The target is an S24 family peptidase from Paraburkholderia, possibly just one domain of it.

Target sequence: MTERYLSFPMPNNDMRPRIKAGEAVIYDTQGGAEPGDDVVIELVDGGFIVRELIARTDDGFRLKSYAPSAVGALPTARVAAVYPVVARARPAFMKEIEANQGVQS

Starting nanobody, numbered sequentially along the chain: EVQLVESGGGLVQAGGSLRLFCAASGFTFSSYPMAWLRQAPGKRREWVALINTRGYTVYADSVKDRFTISRDNAKNTVSLQMNSLKPEDTAIYFCARLIRLNPDLWGQGTQVTVSS

Here is the predicted structure of the unmutated complex.
Amino acid sequence: MTERYLSFPMPNNDMRPRIKAGEAVIYDTQGGAEPGDDVVIELVDGGFIVRELIARTDDGFRLKSYAPSAVGALPTARVAAVYPVVARARPAFMKEIEANQGVQS
Amino acid sequence: EVQLVESGGGLVQAGGSLRLFCAASGFTFSSYPMAWLRQAPGKRREWVALINTRGYTVYADSVKDRFTISRDNAKNTVSLQMNSLKPEDTAIYFCARLIRLNPDLWGQGTQVTVSS
């Protein structure tokens, strides 16, 4: 089973006001990320971070946070995957998405 | 038979409006989140708008403030009001039933073509 769209709660305010801590970050595991997208970055050590993708470089990625506003580099060697963020959802929306799916009786 | 049938597509000029409808049958409609997705030529199918069982909505950034998803549980329908249409909105639009965030059922789609 391959779910294309996955989500997790944003763990911090690094991307505020674009993405607030606690909001669900919905991302596309089959989509290609482009410069200008907010992205979920899966690190080789198993961690995840959320940034705006500014550019791909020969050596890695230029990534932007918003609180504080900063651009940094992340080497390719540290990155397992990059997925585009396709939406941000309030916890109330996600709570009802995950409630009682497909039960009829 | 479990099915979704889309309608309301057509040709419209940029800046215009169009309303899509989706009729559901064969399952307990009110128990499922629903979505509209679209597929432009040469691109992967992407979701456009989601609506959960309590009426909360989520929109793709590219359509936010222009499109409105709604549902009528009494009529087993989902609709998509599309305003301020752009040529980039040209696609086949699909109504879908969701398991969590992912479609497990969708129809054959309805074509929307936006000319400049």

All structures and outcomes here are a model's predictions, plausible but untested by experiment.

## Trial 1: L101M

The starting design is the first template. Its L101, in CDR3, rests in a hydrophobic patch formed by target residues Y5, L6, I26, M94 and I97.

Methionine underperforms in silico, and the model cannot place the nanobody reliably. The patch may prefer a compact, branched side chain to a long, flexible one.

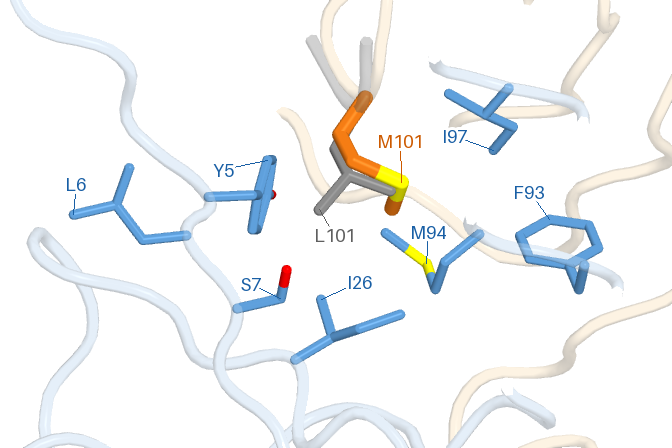
L101M beside target Y5, L6, I26, M94 and I97, with the old side chain gray, the new one orange and the target's residues blue. Throughout, dashed lines are the polar contacts of just the one model drawn; some don't hold up in repeat predictions, and the text doesn't count them.

## Trial 2: P33A

In CDR1, P33 lies against the target's helical residues I97 and Q101.

The modelled interface is about as good with alanine, and the template stays. A33 keeps the I97 contact but loses Q101, while the binder's L101 slips off target Y5. The proline ring seems dispensable.

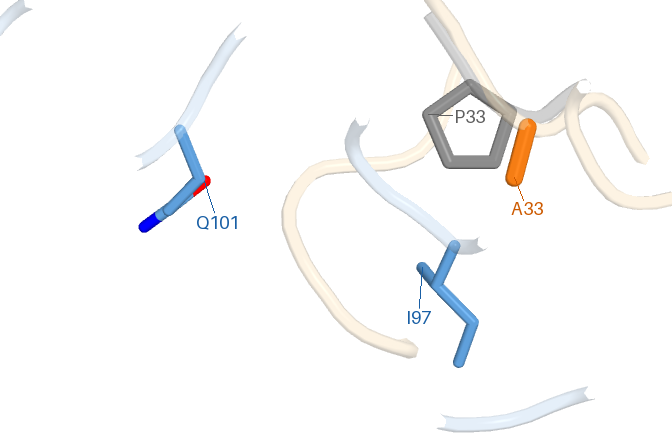
P33A with target I97 and Q101.

## Trial 3: R100N

R100 in CDR3 forms a salt bridge with the target's E3.

Swapping it for asparagine is predicted to destabilize the complex, and no trustworthy binding mode emerges. Shorter and uncharged, asparagine cannot replace that ion pair, which probably accounts for the loss.

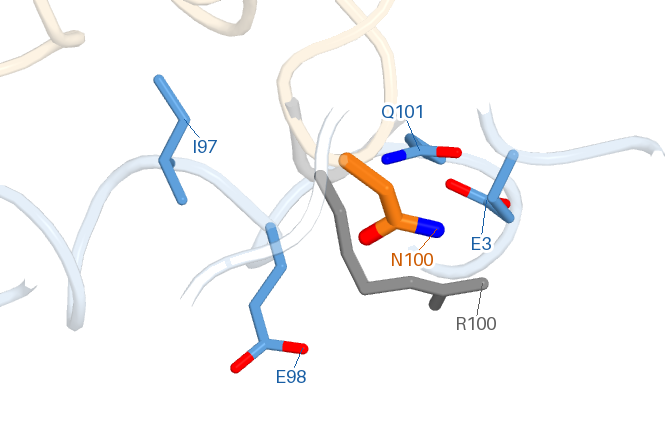
R100N with target E3, I97, E98 and Q101.

## Trial 4: V58W

V58, in CDR2, makes hydrophobic contact with target A89 and F93.

With tryptophan, the modelled interface deteriorates and the docking becomes uncertain. There is probably too little room for an indole ring against this stretch of the target.

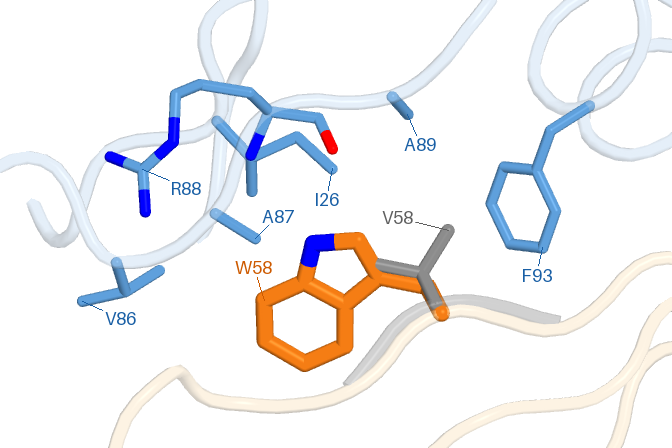
V58W laid onto the template's pose, near target A87, R88, A89 and F93.

## Trial 5: L98I

The CDR3 residue L98 only grazes the target's Q101.

The isoleucine variant underperforms in silico and has no dependable pose. So faint a contact does not explain this, though branching closer to the backbone might alter the shape of CDR3.

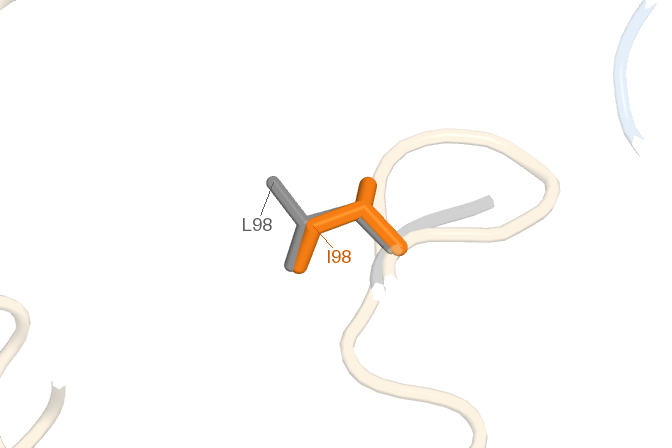
L98I laid onto the template's pose, with no target residue close enough to draw.

## Trial 6: S31G

S31 sits in CDR1 at the edge of the interface, brushing target N100 and V103.

Glycine makes little difference in silico and is not adopted. It still skims target N100, and elsewhere the binder's R44 loses a hydrogen bond to target Q30. The serine side chain appears to contribute little.

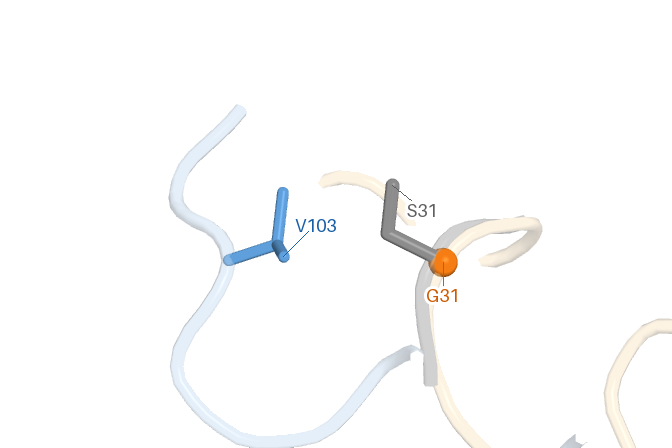
S31G with target V103.

## Trial 7: V58S

This mutation puts a small polar side chain in place of V58, which leans on target A89 and F93.

The modelled interface improves, and the variant becomes the template. S58 gives up F93, keeps A89 and hydrogen-bonds to the backbone of target R88. A hydroxyl on a short side chain seems well suited to a tight spot beside exposed backbone.

Contacts shift elsewhere too. The binder's R44 leaves target Q30 and the like-charged R4, forming a salt bridge with D37 and a hydrogen bond to the G32 backbone. Binder P103 gains contact with target Y5, while binder R45 loses its backbone hydrogen bond to R4. These shifts may contribute to the gain.

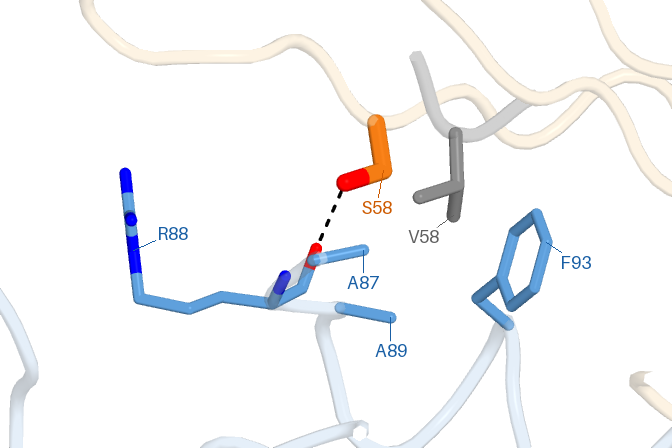
V58S with target A87, R88, A89 and F93.

## Trial 8: N52D+N102Q+P103G

In CDR2, N52 touches target F93 and hydrogen-bonds to its backbone. In CDR3, N102 bonds to the backbone of target R4 and Y5, and both it and P103 lie against Y5.

Together the mutations are predicted to destabilize the complex severely, leaving no credible pose. Aspartate brings negative charge near target E96, glutamine may overshoot the backbone partners, and glycine loosens the loop. The trial cannot tell these possibilities apart.

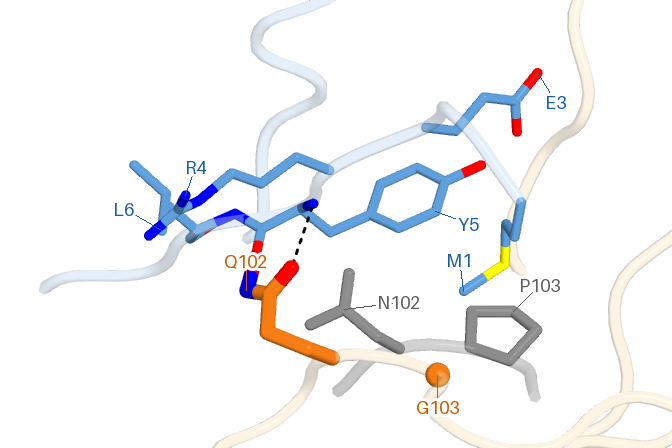
N102Q+P103G with target E3, R4, Y5 and L6.

## Trial 9: S58Q

The template's S58 touches target A89 and hydrogen-bonds to the R88 backbone.

Glutamine underperforms badly in silico, and the nanobody's placement is no longer clear. Polarity alone is evidently not enough. Taken with tryptophan, valine and serine, the result suggests that this position needs to stay small.

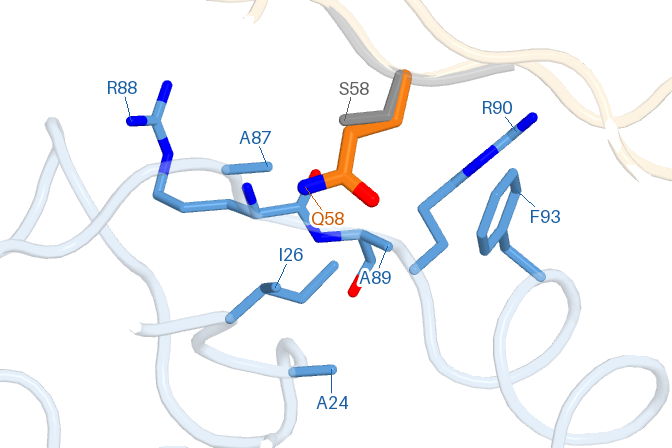
S58Q laid onto the template's pose, near target A87, R88, A89 and F93.

## Trial 10: I51Y

I51, in CDR2, makes only glancing contact with target F93.

The modelled interface deteriorates sharply with tyrosine, and no convincing complex is found. Target contacts offer little explanation. This position usually faces into the nanobody's core, where a bulky ring could distort CDR2.

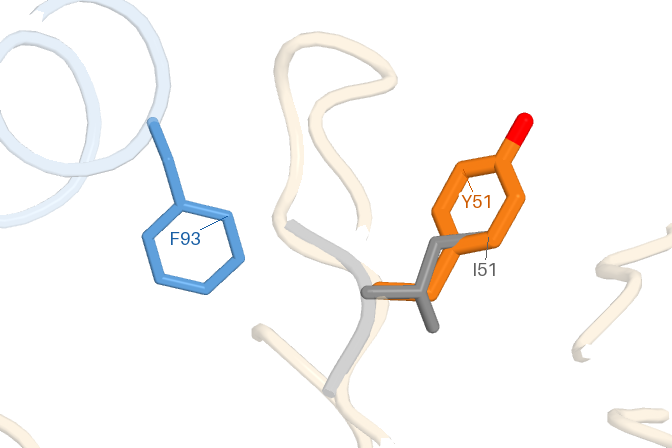
I51Y laid onto the template's pose, with target F93.

## Trial 11: L50Q

Next door, the binder's L50 presses against target F93.

Glutamine is predicted to destabilize the complex greatly, and the model settles on no reliable arrangement. A polar amide is likely a poor substitute for leucine against a phenyl ring, especially if it is buried without hydrogen-bond partners.

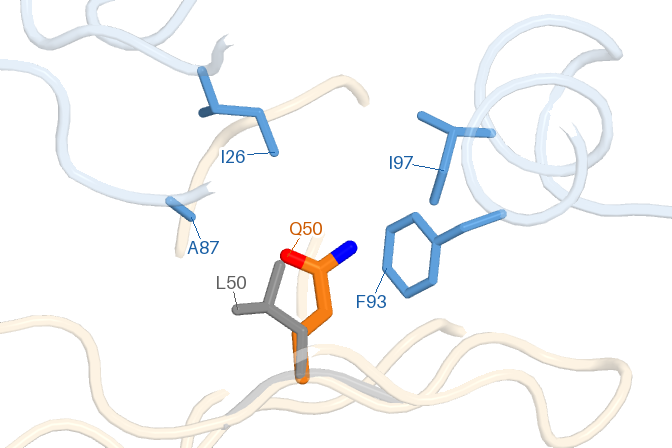
L50Q laid onto the template's pose, near target I26, A87, F93 and I97.

## Trial 12: R54K

R54 in CDR2 lies along target E96 and forms a salt bridge with it.

Lysine performs about equally in silico, so the template is unchanged. K54 preserves both interactions, and the binder's R100 adds some packing against target E3. Either positive side chain seems to serve here.

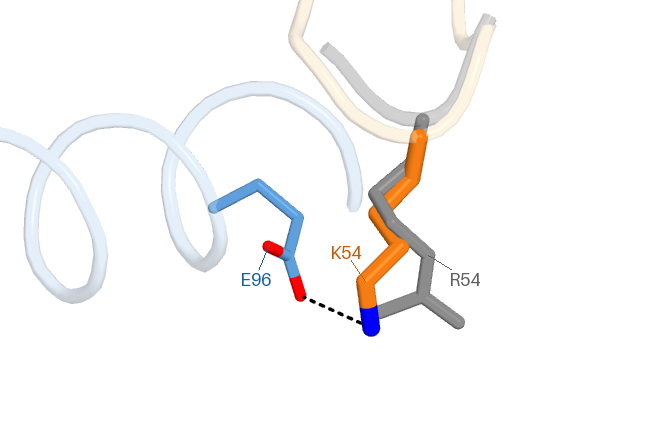
R54K with target E96.

## Trial 13: N52S+R54K+L101V

In the template, N52 contacts target F93 and its backbone, R54 pairs with E96, and L101 touches I26, M94 and I97.

This combination outperforms the template in silico and replaces it. S52 stays against F93 but now hydrogen-bonds to E96. K54 trades the salt bridge for a hydrogen bond from its backbone to E96, and the binder's T53 bonds to that glutamate too. V101 loses target I97 but gains Y5 and L6. Elsewhere, binder W47 picks up target A87, and binder R44 loses its bond to G32.

The smaller side chains may let both loops settle more snugly, although this trial cannot credit any single mutation.

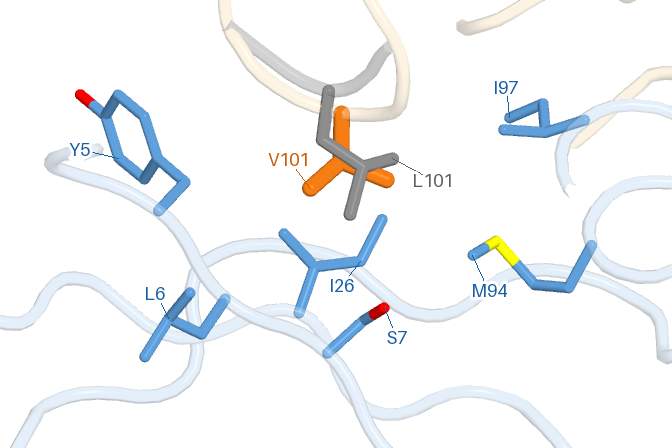
L101V with target Y5, L6, I26, M94 and I97.

## Trial 14: I51Y+S52V+Y56N

All three positions are in CDR2 and meet target F93, I51 only faintly. S52 also hydrogen-bonds to target E96, and Y56 covers A92.

The modelled interface deteriorates drastically, with no pose that can be trusted. I51Y was already very damaging alone and may be enough to explain this. Valine also removes a hydroxyl and asparagine a hydrophobic surface, but their separate effects are unknown.

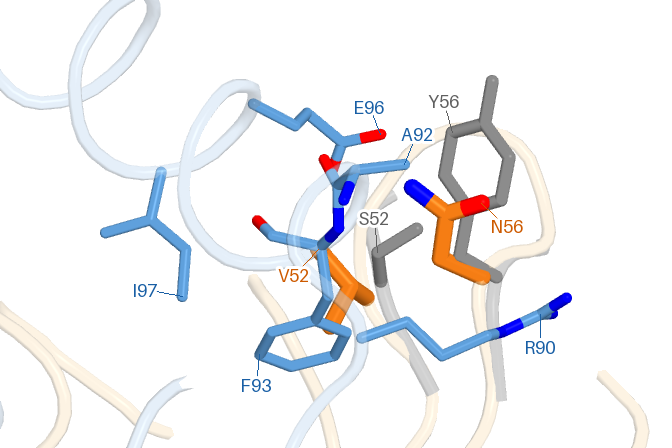
S52V+Y56N laid onto the template's pose, near target R90, A92, F93 and E96.

## Trial 15: Y56M

Here the binder's Y56, whose ring rests on target A92 and F93, is changed alone.

Methionine is predicted to stabilize the complex substantially, giving a new template. M56 keeps both contacts and extends to target R90 and E96. The binder's T57 loses a backbone hydrogen bond to R90, while its R44 regains the bond to G32. A flexible hydrophobic chain probably follows the surface at the start of this helix better than a rigid ring does.

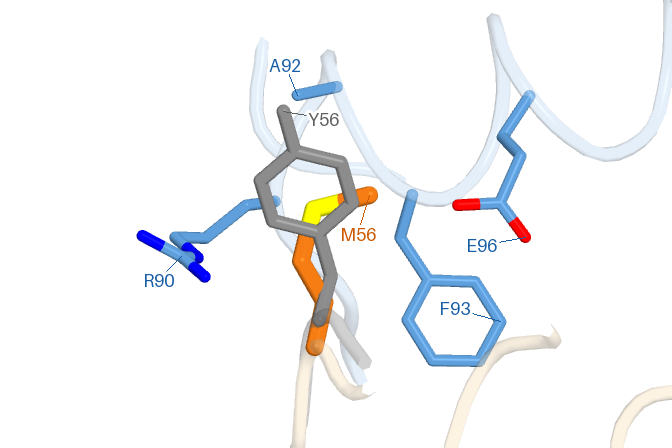
Y56M with target R90, A92, F93 and E96.

## Trial 16: K54E+R100G+V101F

The template's K54 lies against target E96. R100 forms a salt bridge with target E3, touches I97 and hydrogen-bonds with Q101. V101 nestles among target Y5, L6, I26 and M94.

The triple mutant underperforms in silico and is dropped. E54 bonds to E96 through its backbone but puts two negative charges close together. G100 loses the salt bridge and hardly reaches the target. F101 keeps I26 but exchanges its other partners for target S7, A24, A89, F93 and I97. Repulsion, the missing ion pair and the displaced packing could each contribute.

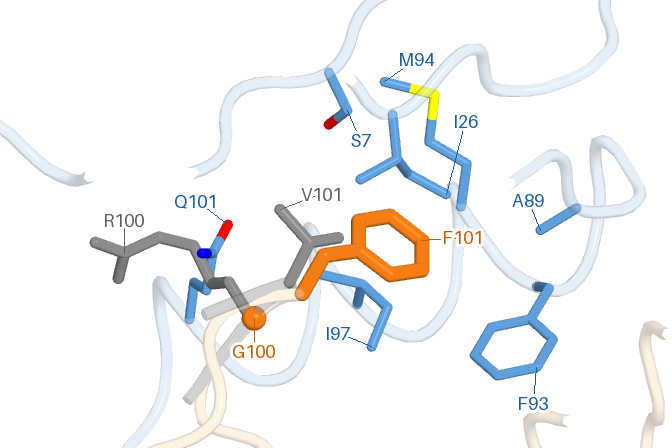
R100G+V101F with target S7, I26, F93, I97 and Q101.

## Trial 17: V101L

This mutation restores the original leucine in place of V101, which contacts target Y5, L6, I26 and M94.

The modelled interface deteriorates, so valine stays. L101 retains only I26 and M94. With the rest of the design held fixed, this isolates a preference for valine, probably because its compact shape fits closer to target Y5 and L6.

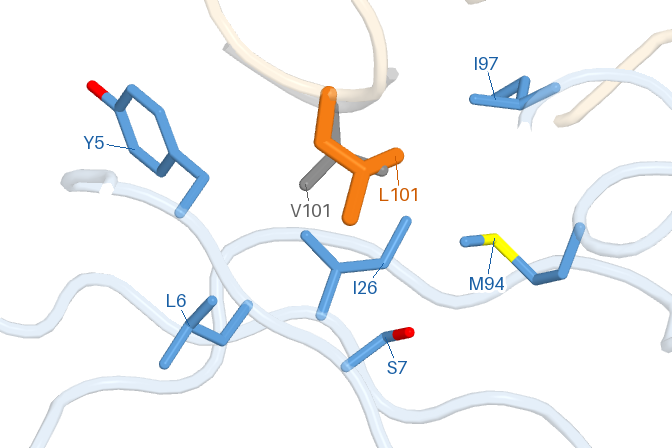
V101L with target Y5, L6, I26 and M94.

## The resulting design

The best design is the template from trial 15, carrying N52S+R54K+Y56M+V58S+L101V. It far outperforms the starting nanobody in silico, and its interface is modelled with confidence.

Final sequence: EVQLVESGGGLVQAGGSLRLFCAASGFTFSSYPMAWLRQAPGKRREWVALISTKGMTSYADSVKDRFTISRDNAKNTVSLQMNSLKPEDTAIYFCARLIRVNPDLWGQGTQVTVSS

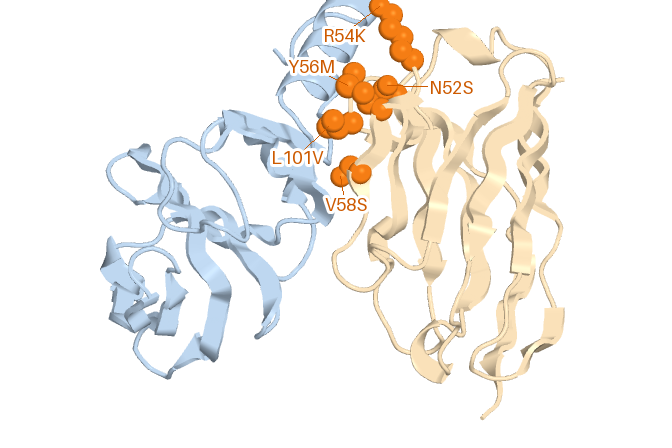
The whole final complex, with the target pale blue, the binder pale orange and the side chains that differ from the start as orange spheres.

## What this target wants

The predictions favor closely fitted hydrophobic side chains at two sites. Around target F93, the binder does best with leucine at 50 and flexible methionine at 56. In the patch formed by target Y5, L6, I26 and M94, compact valine at binder position 101 is preferred. The framework's W47 adds packing against target Y5, V86 and A87.

Polar contacts surround these sites. The model favors serine at binder position 58, beside the target's R88 backbone, and arginine at 100, facing E3. Binder S52 and T53 hydrogen-bond to target E96, with lysine or arginine acceptable at 54. Binder N102 holds the backbone of target R4 and Y5, while R44 and D61 pair with target D37 and R88, though none of these three was changed alone.

The predictions argue against large side chains at binder position 58, a polar amide at 50, longer side chains at 101 and loss of the charge at 100. Negative charge near target E96 also looks unfavorable, although it was tried only in combinations. Binder I51 and L98 are best kept despite scarcely touching the target, whereas positions 31 and 33 tolerate smaller residues.